Refining a nanobody against the Rho-binding antiterminator

The target was the Rho-binding antiterminator from Gammaproteobacteria. Its site combined a helical face, including H10, L18 and Y19, with strands carrying K38 through T42, E51, V54, D56 and E64.

Target sequence: MSNILRCDLHDYLEIACLYQYQTTLVLSSGEQYSGVPKTTITKNRDGVKYEVLVVDCEGGQVKEIELLRLKSMHVETPHAKFTDVSFI

Starting nanobody: QVQLVESGGGLVQAGGSLRLSCAASGRTSSINAMGWFRQAPGKERDIVAAINGSSGRTYYADSVKGRFTISRDNAKNTVYLQMNSLKPEDTAVYYCNAWQYSGSTSRGEESWGQGTQVTVSS

A model of the two together, with the target as the first chain:
Amino acid sequence: MSNILRCDLHDYLEIACLYQYQTTLVLSSGEQYSGVPKTTITKNRDGVKYEVLVVDCEGGQVKEIELLRLKSMHVETPHAKFTDVSFI
Amino acid sequence: QVQLVESGGGLVQAGGSLRLSCAASGRTSSINAMGWFRQAPGKERDIVAAINGSSGRTYYADSVKGRFTISRDNAKNTVYLQMNSLKPEDTAVYYCNAWQYSGSTSRGEESWGQGTQVTVSS
């Protein structure tokens, strides 16, 4: 269970994907992405599994962001079930 | 591109069980996630359960945890919702949903079924 986001925080990501929320994501590096989370995918790097969030970003770019790099998510969609999540 | 057909809805007494099925057909090769939403009269459509085919991770709304189980048969491209200990507040139209993703440059696509009615009598 190393390198796995806490279950309650992962649930917020699942909700954002399921409802297709428009979001602003901030990474621990300070990088920022605006877009719609689509799904999570489990990937493998040298035998170690990790998860990425697939985001349909403004400008038509699709980004895969490692879940453990996320710092925060702000939901721009009005009347969403939540507006702000801190991952760290 | 993907067609979803729900089945298994009906009328059941409180405390009973139902099993919903959602069969996917068409361009099913890139289906990444499938799930169930429900909509009761006068309410918004809300998530019930979802399963991610890449990770195997499941998600359940708090109102159904411990009572409902989502599962997927990859060979049949079918997702199931086992609903136990049904309550009148579970009465709703249940919709199947699927999301496709085929690569980092693909935006993905979402598909919905037409819904199946579940009515739980007290």

All structures and binding outcomes here were computed, not measured. Numbering runs sequentially along each chain, without an antibody scheme. Each step altered the baseline, the best design so far, and every substitution was in the binder.

The first step was S54G+R57Y, in CDR2. The variant's affinity was estimated to be lower than the baseline's. S54 had rested against target I41 and hydrogen-bonded to the T42 backbone, while R57 had bonded to target H10 and formed a salt bridge with E51. The hydroxyl and the positive charge both disappeared, and no reliable binding pose emerged.

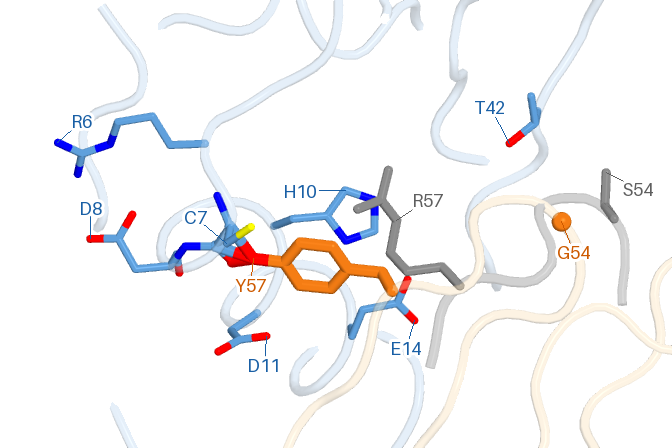
S54G+R57Y with target H10, D11, E14 and T42, showing old side chains in gray, new ones in orange and target residues in blue. The close-ups each come from a single predicted structure, whose polar contacts are dashed; a bond that most other predictions lack is treated as absent in the text.

In a word, the prediction for Y101F was worse. Y101, in CDR3, had lain against target I41 and V54 and hydrogen-bonded to E64. Phenylalanine kept the ring, yet the variant's placement became uncertain, suggesting that the hydroxyl mattered.

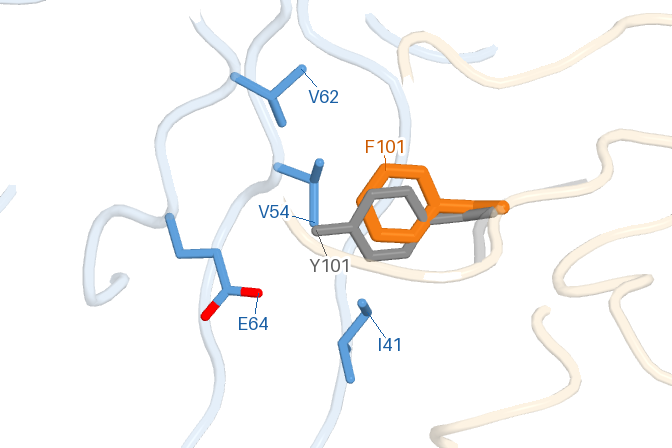
Y101F with target I41, V54, V62 and E64.

The S54R+W99F+S104D variant was predicted to be a weaker binder than the baseline. Besides replacing S54, it shrank the CDR3 tryptophan that covered target K38 and T39, and added a negative charge where S104 met target E64. Repulsion may have contributed, but without a dependable pose the causes could not be separated.

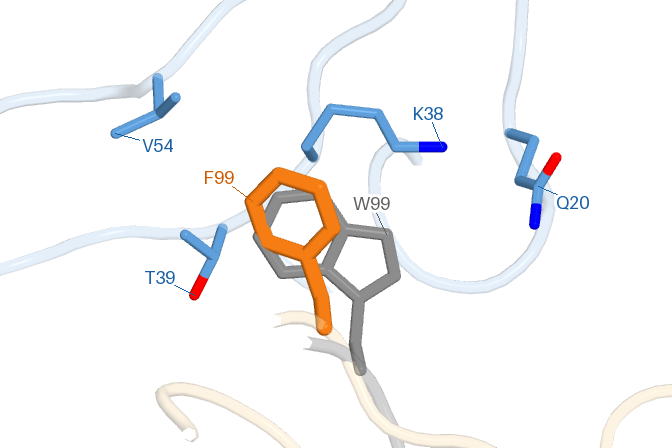
W99F with target Q20, K38, T39 and V54.

Should the binder carry S54D+S55N+W99V, its affinity was expected to fall. S55 had only grazed target T42 and E51, whereas S54 and W99 had made firmer contacts. The model could not place this variant convincingly, and no single substitution could be blamed.

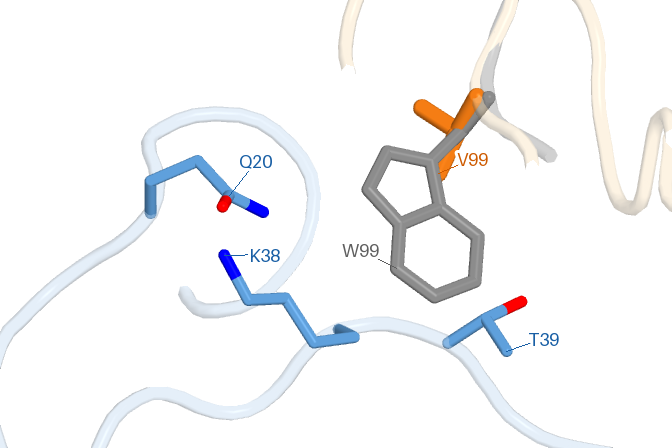
W99V overlaid on the baseline pose, with target Q20, K38 and T39.

With S55D+R107Y introduced, predicted affinity fell. Tyrosine could not reproduce the salt bridge from CDR3's R107 to target D56, and aspartate at 55 would sit near the like-charged target E51. Either might explain why the pose became uncertain.

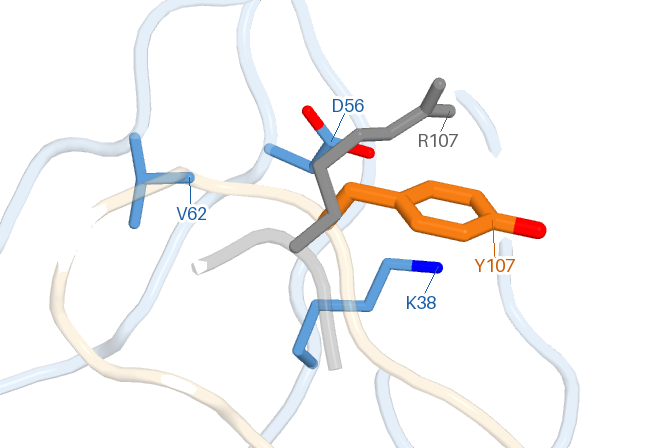
R107Y overlaid on the baseline pose, with target K38, D56 and V62.

The modelled binding of S54H+R57H+Y101D underperformed the baseline, and no clear pose was found. Histidine is shorter than arginine and mostly neutral, making it an unlikely partner for target E51. The variant also lost the S54 hydroxyl and traded the Y101 ring for an acid near target E64.

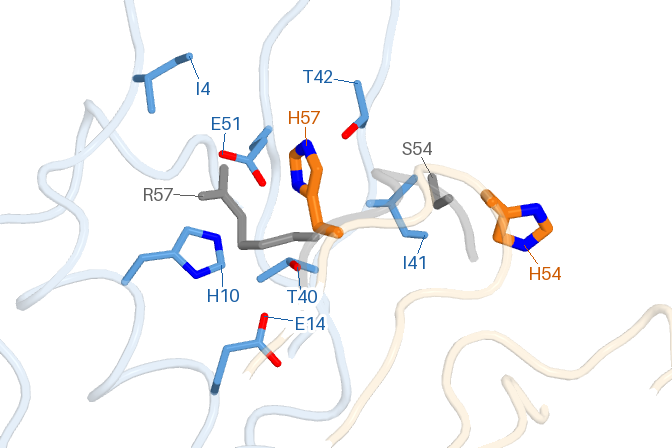
S54H+R57H overlaid on the baseline pose, with target H10, T40, I41, T42 and E51.

The affinity of Y101N+T105D was estimated to be below the baseline's, again without a trustworthy pose. Asparagine can donate hydrogen bonds, but probably could neither reach target E64 nor cover I41 and V54 as tyrosine had. Binder T105 had no lasting contact to lose.

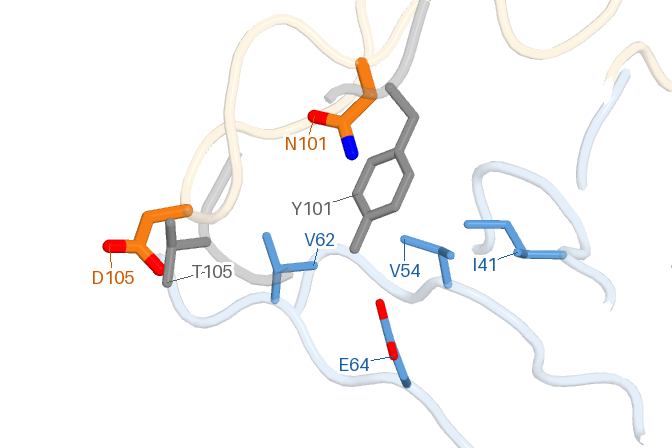
Y101N+T105D overlaid on the baseline pose, with target I41, V54, V62 and E64.

For S54K+S104W, the computed verdict was worse. Two small serines, one against target I41 and T42 and the other against E64, became much larger residues. Crowding was plausible, although the complex was too uncertain to show it.

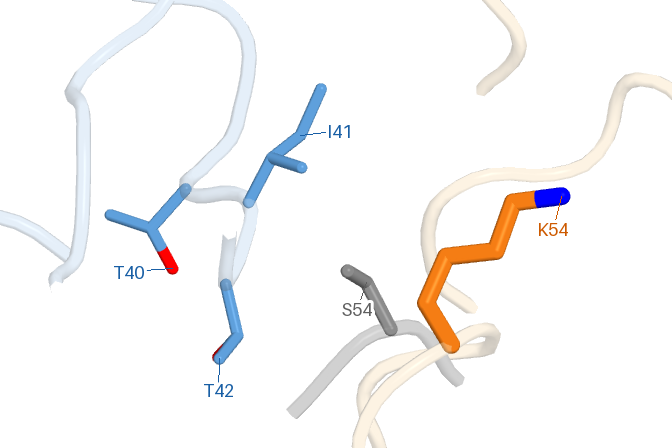
S54K overlaid on the baseline pose, with target T40, I41 and T42.

Built alone on the baseline, S54G gave a weaker predicted binder with no settled pose. Glycine adds neither bulk nor charge, so the result pointed to a need for serine's own contacts with target I41 and the T42 backbone, or to excess loop flexibility. A need for serine also fitted every earlier replacement there.

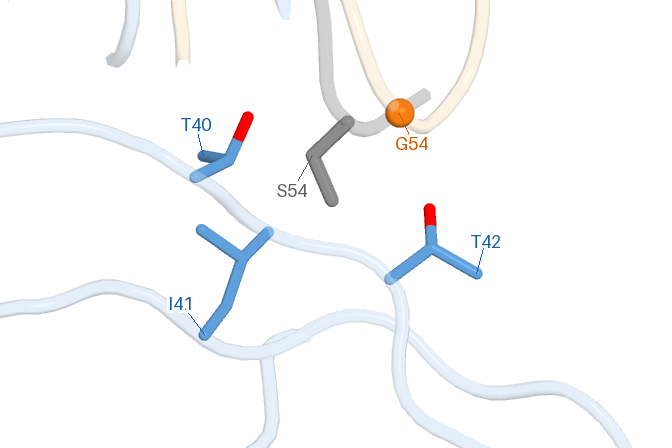
S54G with target T40, I41 and T42.

A binder carrying N52S+W99Q was expected to lose affinity. N52, in CDR2, had hydrogen-bonded to both the side chain and the backbone of target T40, which the shorter serine might not manage. W99's ring left K38 and T39 at the same time, and no credible pose remained to distinguish the effects.

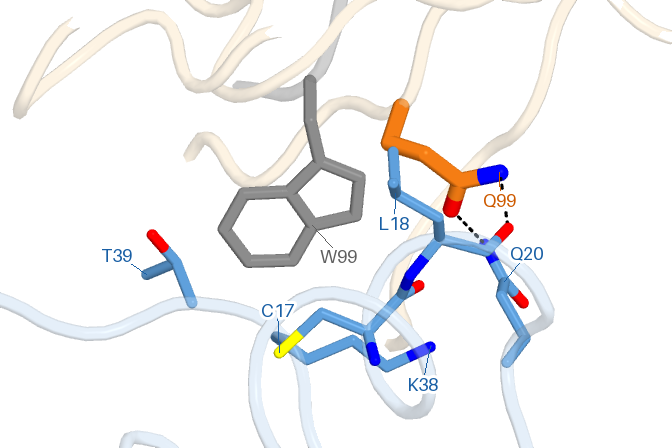
W99Q with target L18, Q20, K38 and T39.

With S55T+S106G introduced, predicted affinity held roughly steady. T55 settled against target T40 and I41, where serine had merely brushed T42 and E51, and CDR3 position 106 still only skimmed target V62. The added contact brought no clear gain, so the baseline stayed unchanged.

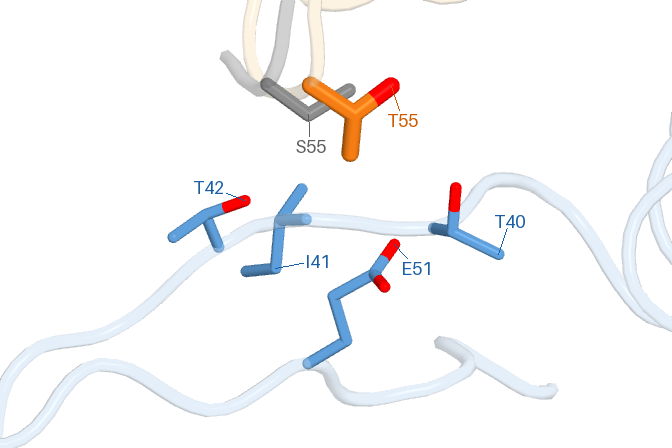
S55T with target T40, I41, T42 and E51.

In the model, S54G+Y101T bound less well than the baseline and lacked a reliable pose. Threonine offered a hydroxyl, but probably too far from target E64 to replace tyrosine's. Since S54G alone had already cost predicted binding, this step said little about Y101T itself.

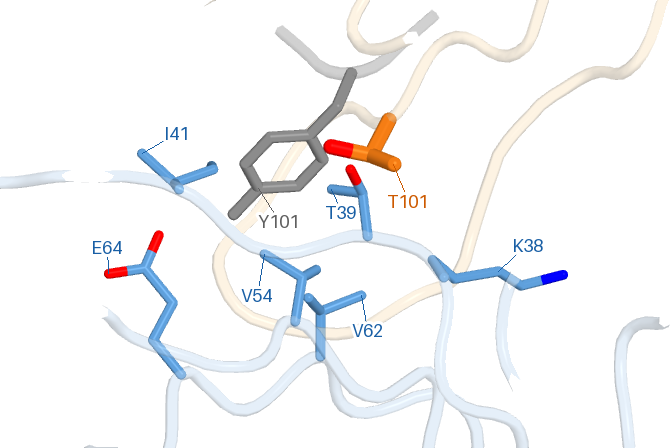
Y101T overlaid on the baseline pose, with target I41, V54, V62 and E64.

The N32D+N52D variant's affinity was estimated to be lower than the baseline's. N32, in CDR1, had hydrogen-bonded to target T39, and N52 to T40. Aspartate keeps asparagine's shape but adds charge and cannot donate a side-chain hydrogen bond, which may be why no firm pose was found.

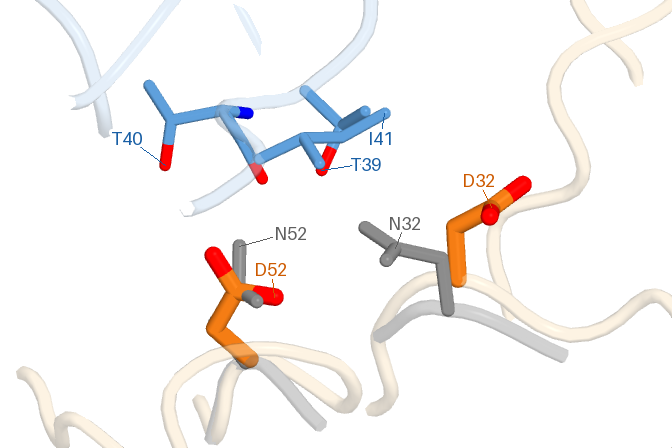
N32D+N52D overlaid on the baseline pose, with target T39, T40 and I41.

Summed up in a word, S55Y+S106D was predicted to be worse. Both serines had been marginal contacts, near target T42 and E51 and near V62 respectively. Those light contacts did not explain why the variant could no longer be placed with confidence.

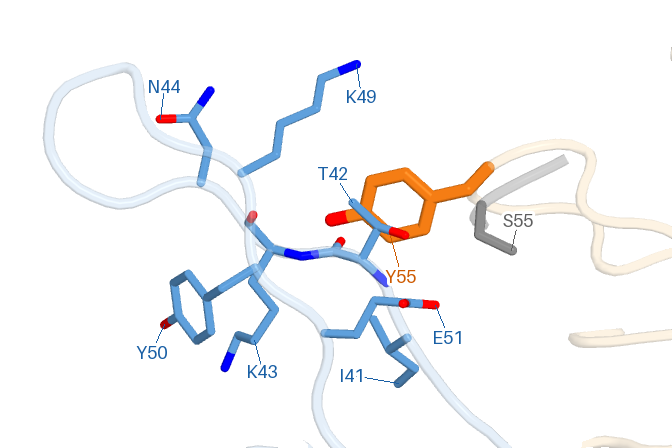
S55Y overlaid on the baseline pose, with target I41, T42, K43 and E51.

N32Y, made from the same baseline, was the weaker binder by prediction. A large ring replaced the small amide bonded to target T39, and the pose became doubtful. This suggested that the position suited a compact hydrogen-bonding residue.

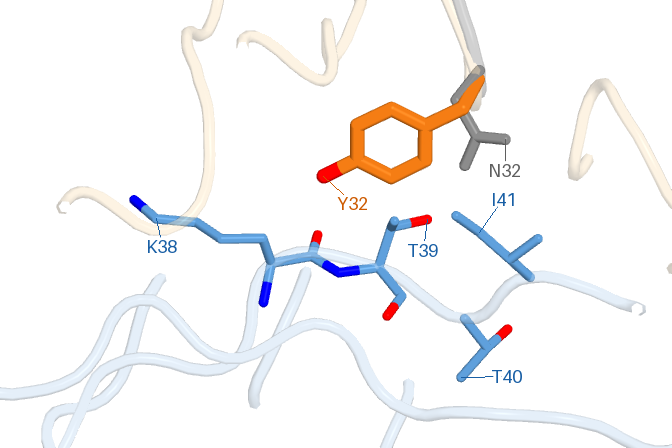
N32Y with target K38, T39, T40 and I41.

Should the binder carry S55T+G103E, its affinity was expected to rise, and this variant became the baseline. G103, in CDR3, had made no persistent contact, whereas E103 formed a salt bridge with target K43, despite lying near the like-charged E64. T55 only brushed T42. The bridge was a plausible source of the gain, though neither substitution was tested alone.

The pose also shifted. Binder Y59 gained contact and a hydrogen bond with target E14, and binder D62 paired with target K81. Binder D46 lost its hydrogen bond to Y19, while A50 and R57 no longer lay against L18 and H10 respectively.

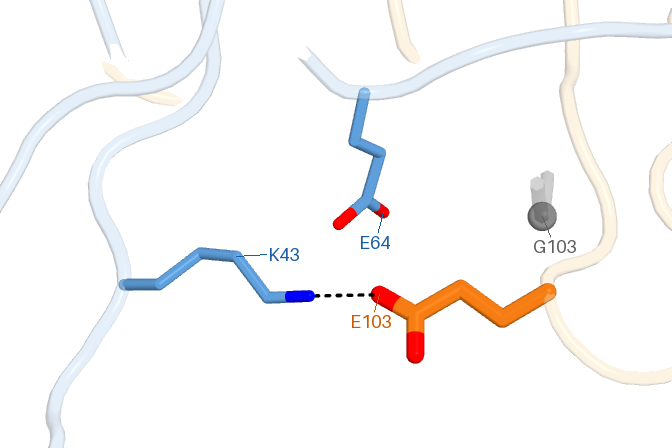
G103E with target K43 and E64.

With Y59L introduced, predicted affinity rose, and the substitution was carried forward. Y59, in CDR2, had lain against target E14 and L18 and hydrogen-bonded to E14. Leucine kept the packing but gave up the bond. A smaller nonpolar side chain may have fitted the helix better, though the contacts alone did not explain the gain.

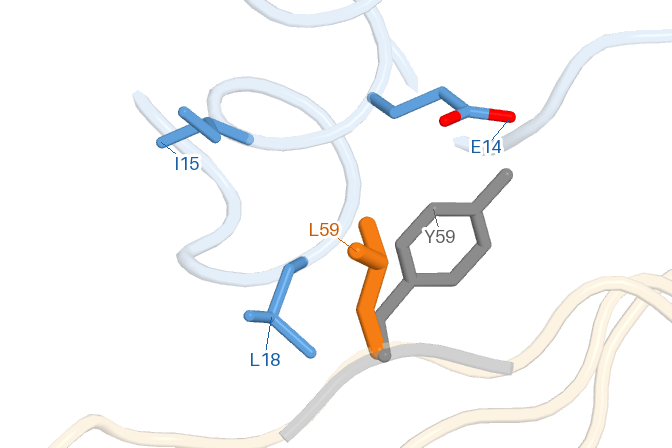
Y59L with target E14, I15 and L18.

The modelled binding of W99V+G108V+E110N far outperformed the baseline, and all three CDR3 substitutions were kept. W99, by then against target K38, V54 and V62, gave way to a valine against T39. G108 had grazed V62, whereas V108 leaned on K38. Position 110 traded a salt bridge with K38 for a hydrogen bond to target Q20.

The pose shifted again. Binder N32 hydrogen-bonded to T39 and the T40 backbone, and F37 met L18, while binder D62 lost K81 and both Y101 and S106 lost contacts with V62. W99V had earlier appeared in a weaker predicted binder, so its value may have depended on its companions, and the credit belonged to the set.

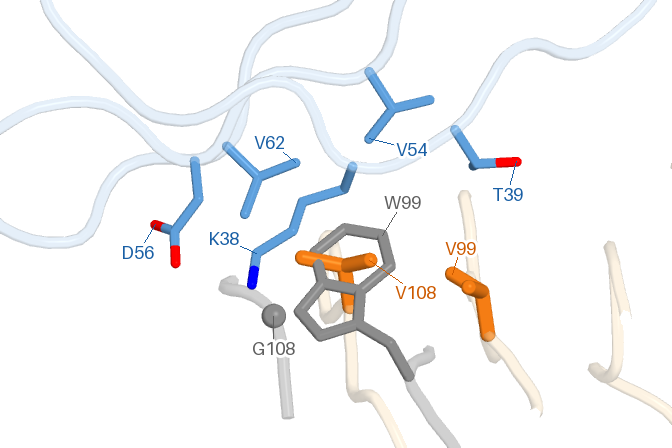
W99V+G108V with target K38, T39, V54, D56 and V62.

The best design overall carried S55T+Y59L+W99V+G103E+G108V+E110N. It was predicted to bind far better than the start, with a confidently modelled interface.

Final nanobody: QVQLVESGGGLVQAGGSLRLSCAASGRTSSINAMGWFRQAPGKERDIVAAINGSTGRTLYADSVKGRFTISRDNAKNTVYLQMNSLKPEDTAVYYCNAVQYSESTSRVENSWGQGTQVTVSS

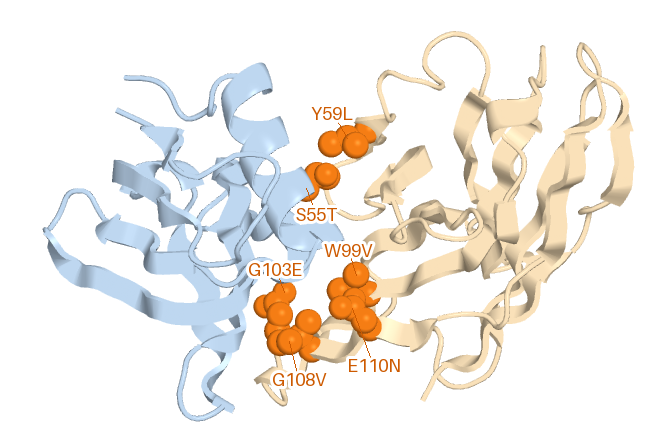
The final complex, with the target in pale blue, the binder in pale orange and side chains that differ from the start as orange spheres.

For this target, the predictions favored compact hydrogen-bonding residues along the T39 to T42 strand, namely binder N32, N52 and S54, with threonine accommodated at 55. Binder Y101 supplied both a ring for target I41 and V54 and a hydroxyl for E64. Nonpolar F37, I47, A50 and L59 covered target L18, with I47 and D46 engaging Y19. Charges were matched by binder R57 at target E51 and binder E103 at target K43. The favored CDR3 combined valines at 99 and 108, against T39 and K38, with an asparagine at 110 for Q20.

The predictions argued most directly against removing the side chain at 54, dropping the hydroxyl at 101 or putting a bulky ring at 32. Replacing R57 or N52 and placing acids at 55, 104 or 106 also looked unfavorable, though these were only tried in combinations.